# Antibody Fv mutations against a DUF6471 domain protein

The target is a DUF6471 domain-containing protein from Alteromonadaceae.

Target sequence: MDRNQWRMAVQRIVRSEMSIRGVKYQGLSDRLAEVGIDQTADNLRNKVNKGILGADLLLQILFVLNARALSVETIASVLDEHE

Starting Fv, numbered sequentially along each chain (H: marks heavy, L: light, and target residues have no prefix): VH: QVQLVQSGAEVKKPGSSVKVSCKASGGSGGSYAISWVRQAPGQGLEWMGWILIYSGRTNYAQKFQGRVIITADESSNTAYMELNSLKSEDTAVYYCAKAASVIDSGGKKIPVNGFGIWGQGTMVTVSS VL: DIVLTQTPLSLPVSLGDQASISCRSSQSLLDSKGNNNLHWYLQKPGQSPKLLIYKASNRFSGVPDRFSGSGSGTDFTLKISRVEAEDLGVYFCSQNEHFLFVTFGAGTKLELK

All structures and changes in binding here are computed predictions, not laboratory measurements.

## The V35–F63 patch and CDR-H1

Round 1 pairs H:L52D in CDR-H2 with L:F99H in CDR-L3, and ranks lower than the starting design, which remains the parent. In the parent, H:L52 grazes V35 and F63, while L:F99 rests against V35. The variant cannot be placed reliably on the target. Both mutations bring polar groups to a hydrophobic patch, which may offer little in return for the water they must shed.

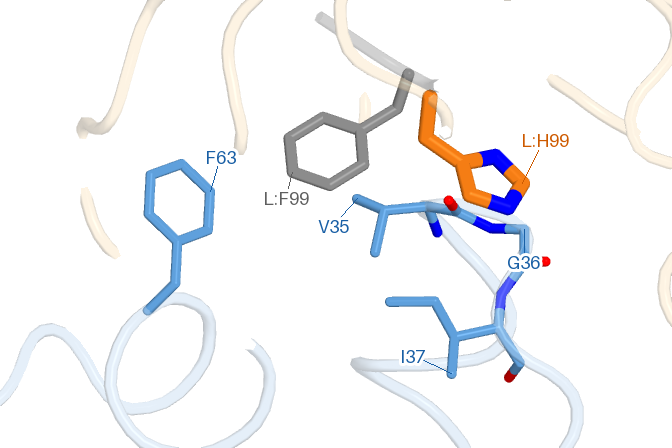
L:F99H, laid onto the parent's pose near V35, G36, I37 and F63, with the old side chain in gray, the new one in orange and target residues in blue. These views use one predicted model apiece and draw its polar contacts as dashes; only those that persist from model to model count as bonds in the text.

Round 2 combines H:S31G, H:L52F and L:F99L, for a predicted loss. Glycine removes the CDR-H1 side chain lying against R31, and the other two mutations exchange leucine and phenylalanine beside V35. No dependable pose emerges. The patch keeps hydrophobic partners, so shape may matter too, though the glycine could equally be responsible.

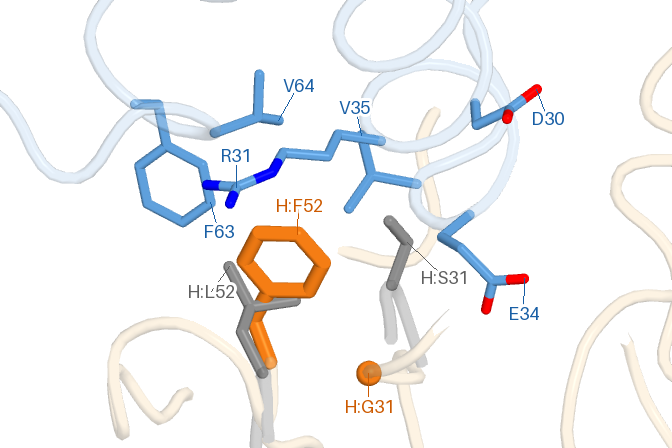
H:L52F and H:S31G, shown with D30, R31, E34, V35, F63 and V64.

In round 3, H:S31H with H:K108Q is predicted to be advantageous. Where serine meets only R31, histidine lies along G27, D30 and R31 and hydrogen-bonds to R31. A flat, polar ring plausibly suits this helix, since glycine leaves room beside the charged side chains. In CDR-H3, H:Q108 keeps the contact with T40 but gives up the lysine's salt bridge to D38. The new contacts point toward the histidine, although neither mutation is tested alone. Both enter the parent.

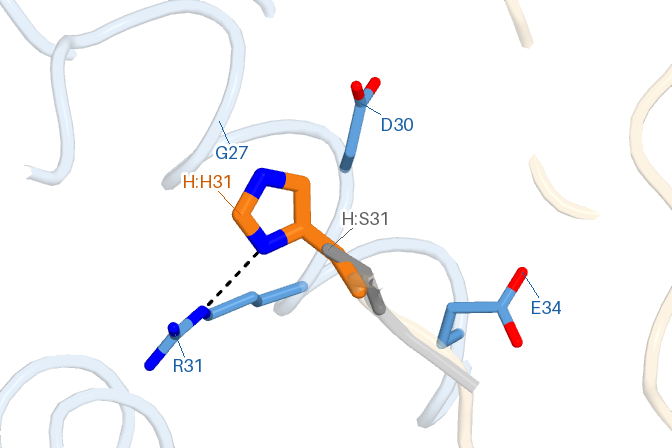
H:S31H, shown with G27, D30, R31 and E34.

Round 4 makes the single mutation H:Y32N, and the predicted loss is large. This CDR-H1 tyrosine only brushes E34, yet the asparagine variant has no reliable placement. So slight a contact does not explain the result. A small polar side chain here may unsettle the loop between H:H31 and H:A33, whose backbone hydrogen-bonds to E34 in the starting design.

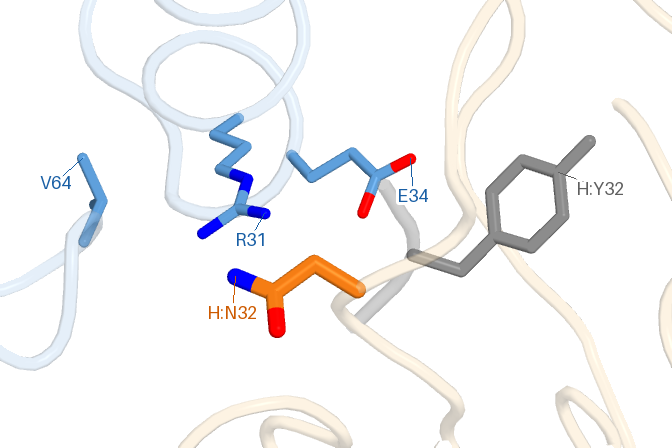
H:Y32N, shown with R31, E34 and V64.

## The D30–R31 helix and its flanking loops

H:H31D, H:R57L and H:P111K together rank far lower in round 5. In the parent, H:R57 of CDR-H2 leans on F63 and hydrogen-bonds to N66, and H:P111 of CDR-H3 fits against A33, G36 and D38. The variant's position is uncertain. Aspartate could be repelled by D30, leucine cannot make the arginine's hydrogen bond, and lysine replaces a compact ring with a flexible, charged chain. Any of these could contribute.

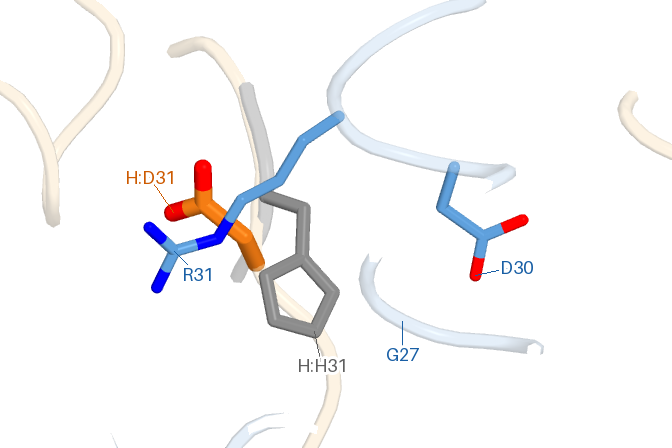
H:H31D, shown with G27, D30 and R31.

Round 6 tries H:H31S with L:F99L and is predicted to be damaging. Serine still meets D30 and R31, but loses G27 and the hydrogen bond. L:F99 reaches V35, I37 and F63 in this parent, whereas leucine reaches only V35. Each smaller side chain covers less of the target, which probably accounts for the loss.

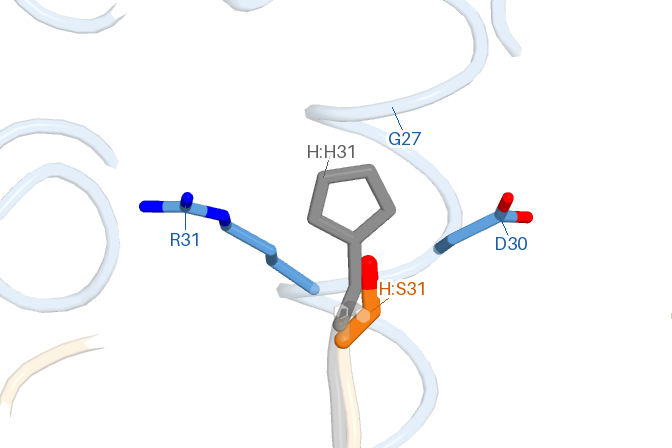
H:H31S, shown with G27, D30 and R31.

Round 7, H:H31A with H:P111S, brings a large predicted loss and no trustworthy pose. Alanine lacks the ring and hydrogen-bonding groups that histidine presents to the helix. Serine removes the proline that meets A33, G36 and D38, and may also loosen CDR-H3, because proline restricts the backbone.

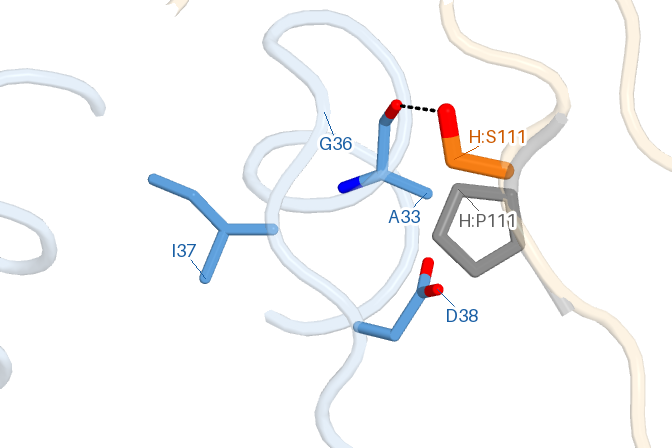
H:P111S, shown with A33, G36, I37 and D38.

Round 8 pairs H:H31A with H:R57N, and ranks lower. Alanine gives up G27, D30 and R31 for a faint contact with E34. Asparagine merely skims N66, without the hydrogen bond or the contact with F63, so it appears too short to replace arginine. Since H:H31A still permits a pose here, H:P111S probably contributes to the steeper fall in round 7.

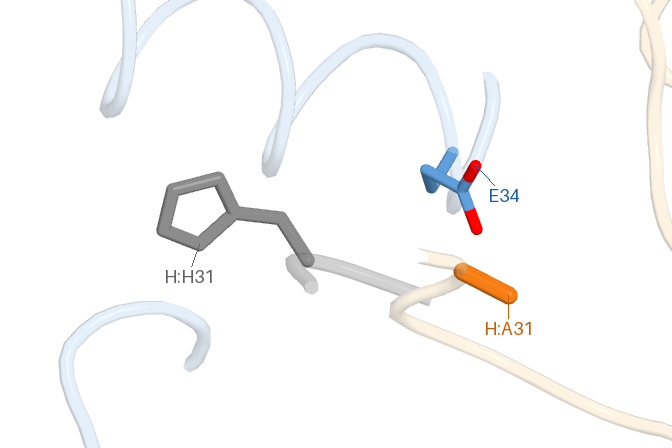
H:H31A near E34, with the old binder laid onto the new pose.

## CDR-H2 and the F63–N66 edge

A large predicted loss follows H:L52F, H:Y54R and H:A99V in round 9. In the parent, H:L52 contacts F63, H:Y54 lies against R31 and V64, and H:A99 of CDR-H3 just reaches E34. The variant does not settle into a reliable pose. Arginine would put a positive charge beside R31, and phenylalanine might crowd F63. The valine's share is unknown.

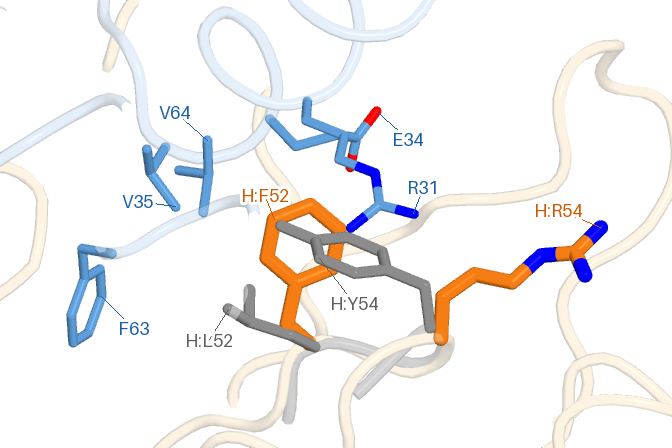
H:L52F and H:Y54R, shown with R31, E34, V35, F63 and V64.

Round 10 introduces H:Y32T and H:L52Q, which rank far below the parent. Threonine replaces the ring near E34, and glutamine puts an amide where leucine meets F63. There is no credible placement to inspect, but the result echoes the earlier losses with polar residues at these two positions.

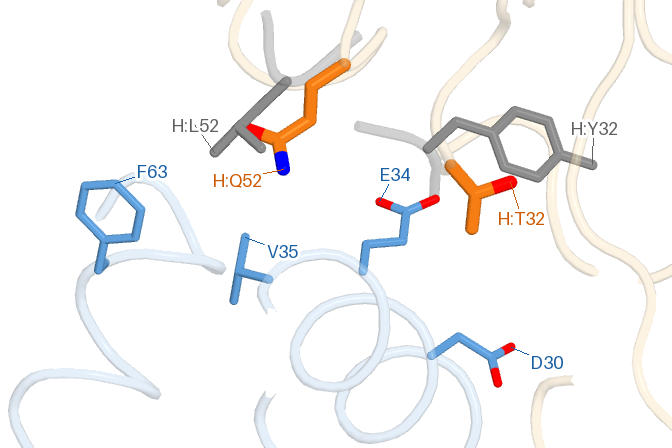
H:L52Q and H:Y32T, shown with D30, E34, V35 and F63.

In round 11, H:Y54R, H:R57K and L:F99G are predicted to be severely damaging, and the pose is unresolved. The mutations remove the ring against R31 and V64 and the ring against V35, I37 and F63. Lysine keeps the charge of H:R57 but lacks the flat guanidinium group that may suit F63 and N66. With so much altered, this says little about lysine itself.

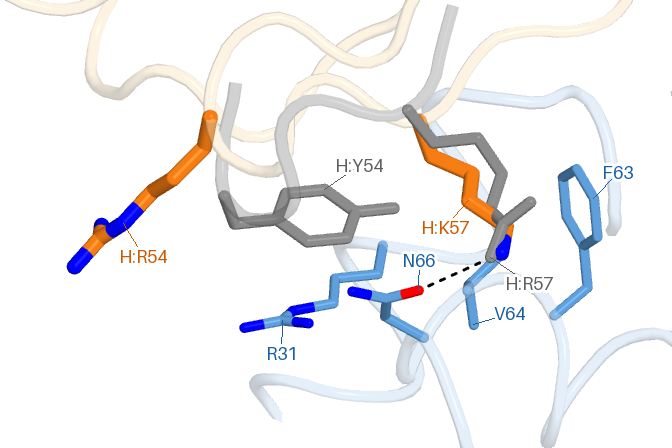
H:R57K and H:Y54R, shown with R31, F63, V64 and N66.

## CDR-H3 and neighboring positions

Round 12 combines H:H31S, H:Q108K and H:N113W, and ranks far lower. The first two restore the starting residues facing the D30–R31 helix and T40, so this is simply the starting design plus H:N113W. The starting design has a defined pose and this variant does not, which implicates the tryptophan. H:N113 sits against G36, where a bulky indole may not fit.

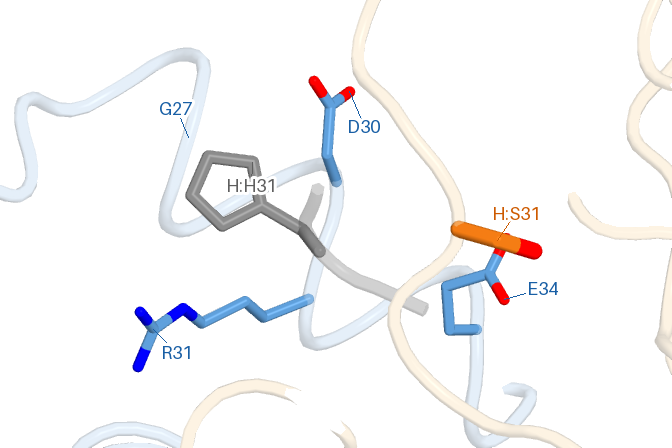
H:H31S, laid onto the parent's pose near G27, D30, R31 and E34.

H:H31S with H:R57I gives a large predicted loss in round 13. The histidine lying along G27, D30 and R31 is gone, and the branched isoleucine cannot hydrogen-bond to N66. No reliable pose is found. The same serine allows one in round 6, so the isoleucine probably adds to the damage.

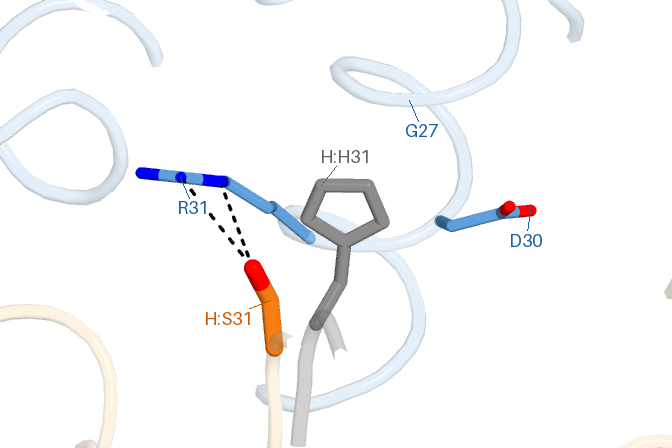
H:H31S, shown with G27, D30 and R31.

Round 14 tests H:A99Y alone, and it ranks higher. Alanine only grazes E34, whereas tyrosine settles against V35 and G36, where the helix gives way to a loop. Its ring probably covers nonpolar surface and exposed backbone that a methyl group cannot reach. H:L52 loses its close contact with F63, but the net effect is favorable, and H:Y99 joins the parent.

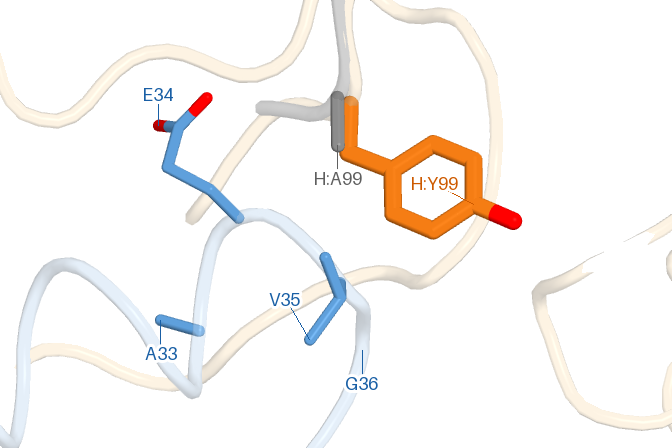
H:A99Y, shown with A33, E34, V35 and G36.

Round 15, H:L52F with H:Y54K, is predicted to be strongly damaging. H:L52 now touches V35 and F63 only lightly, while H:Y54 still lies against R31 and V64. The variant has no dependable placement. Like arginine, lysine trades the ring for a positive charge near R31. However, H:L52F also appears only in losing variants, so the two effects cannot be separated.

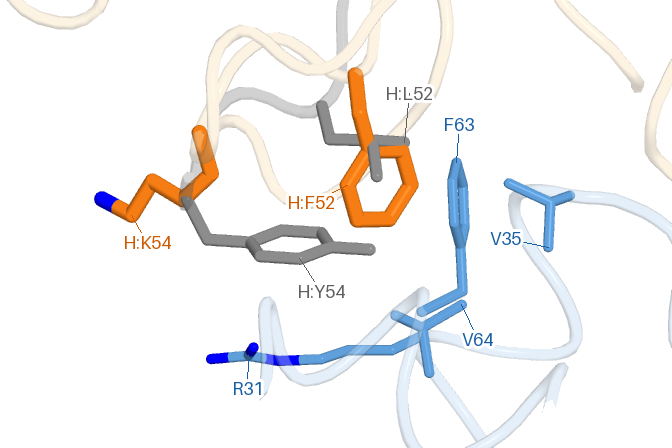
H:L52F and H:Y54K, shown with R31, V35, F63 and V64.

Round 16 brings together H:S28T, H:Y32A and H:S101I, for a predicted loss. H:28 makes no steady target contact with either residue, and H:A32 brushes E34 as the tyrosine does. In CDR-H3, isoleucine turns a faint contact with A33 into a firm one, and H:L52 regains F63. But H:H31 loses G27 and its hydrogen bond to R31. The tyrosine may therefore help position its neighbor, though a pose survives without it.

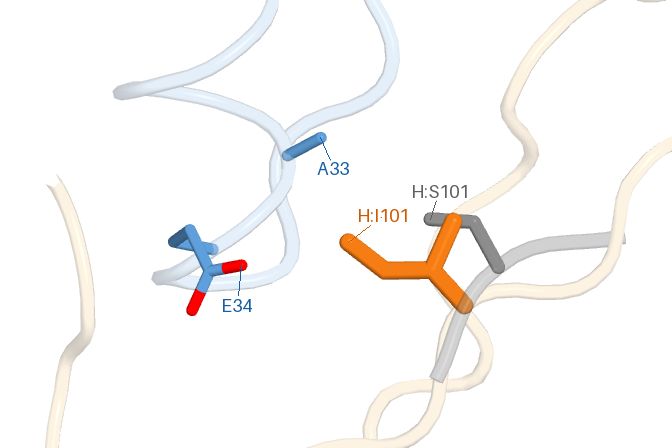
H:S101I, shown with A33 and E34.

In round 17, H:Q108N, H:I110A and L:E97L yield a predicted gain, and all three pass into the parent. The shorter asparagine sits snugly against T40, which glutamine only skims in the preceding design. H:110 stays in light contact with D38, and L:97 in CDR-L3 has no steady target contact before or after. A closer fit of CDR-H3 is plausible, but these modest differences cannot assign the gain to one mutation.

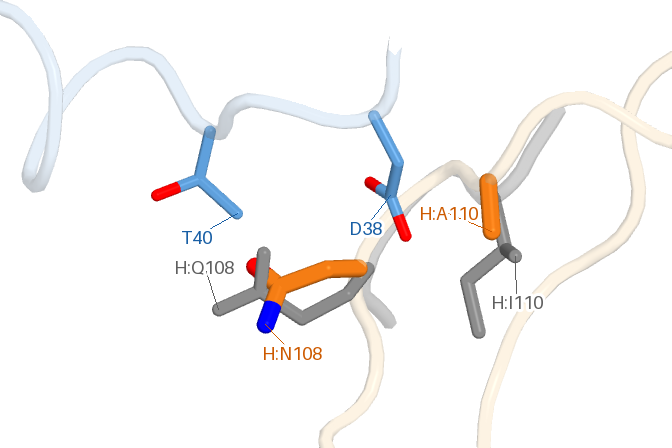
H:Q108N and H:I110A, shown with D38 and T40.

Round 18 makes H:S28T alone, which is predicted to be tolerated and ranks about level with the parent. Serine has no steady contact, and threonine just grazes D30. The mutation is not kept. Its neutrality here suggests that the loss in round 16 comes from the other two mutations.

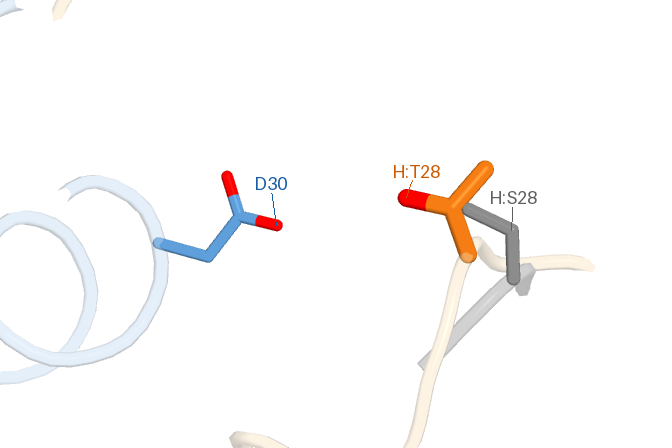
H:S28T, shown with D30.

## What the target favors

The best design comes from round 17 and carries H:S31H, H:A99Y, H:K108N, H:I110A and L:E97L. It ranks far above the starting design, and its predicted interface is moderately confident.

Final Fv: VH: QVQLVQSGAEVKKPGSSVKVSCKASGGSGGHYAISWVRQAPGQGLEWMGWILIYSGRTNYAQKFQGRVIITADESSNTAYMELNSLKSEDTAVYYCAKYASVIDSGGNKAPVNGFGIWGQGTMVTVSS VL: DIVLTQTPLSLPVSLGDQASISCRSSQSLLDSKGNNNLHWYLQKPGQSPKLLIYKASNRFSGVPDRFSGSGSGTDFTLKISRVEAEDLGVYFCSQNLHFLFVTFGAGTKLELK

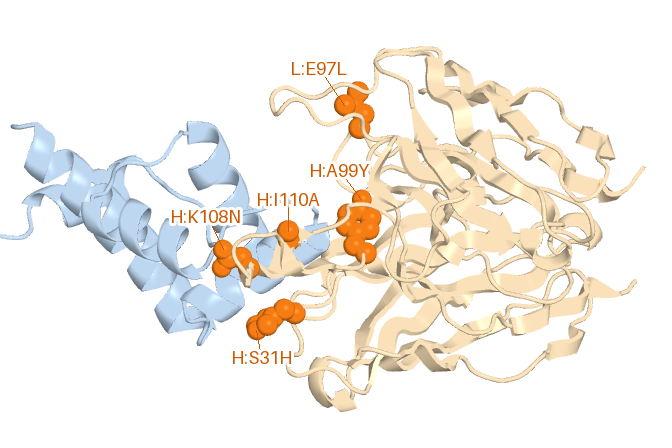
The whole final complex, with the target in pale blue, the binder in pale orange and side chains that differ from the start as orange spheres.

Along the G27–V35 helix, the predictions favor a polar ring at H:31 that spans G27, D30 and R31 and can hydrogen-bond. E34 is held by the backbone of H:A33 and a salt bridge from H:K98, neither of which is varied. Tyrosine is favored at H:32 despite its slight contact.

Around V35, G36, F63 and V64, the predictions favor aromatic side chains: H:Y99, L:F99, H:Y54 and the untested H:W50, with leucine beside them at H:52. H:Y99 is the only gain traced to a single mutation. At the edge, the long arginine at H:57 links F63 and N66, and H:S55 also touches N66.

The G36–T40 loop appears to suit compact residues: proline at H:111, asparagine at H:113 hydrogen-bonding to the G36 backbone, and asparagine at H:108 against T40. The starting salt bridge to D38 is dispensable in these models.

The predictions argue against small polar residues at H:32 and tryptophan at H:113. On weaker evidence, drawn from combined mutations, they also disfavor polar groups or phenylalanine at H:52, positive charge at H:54, smaller side chains at H:31 or L:99, and replacing H:R57 or H:P111.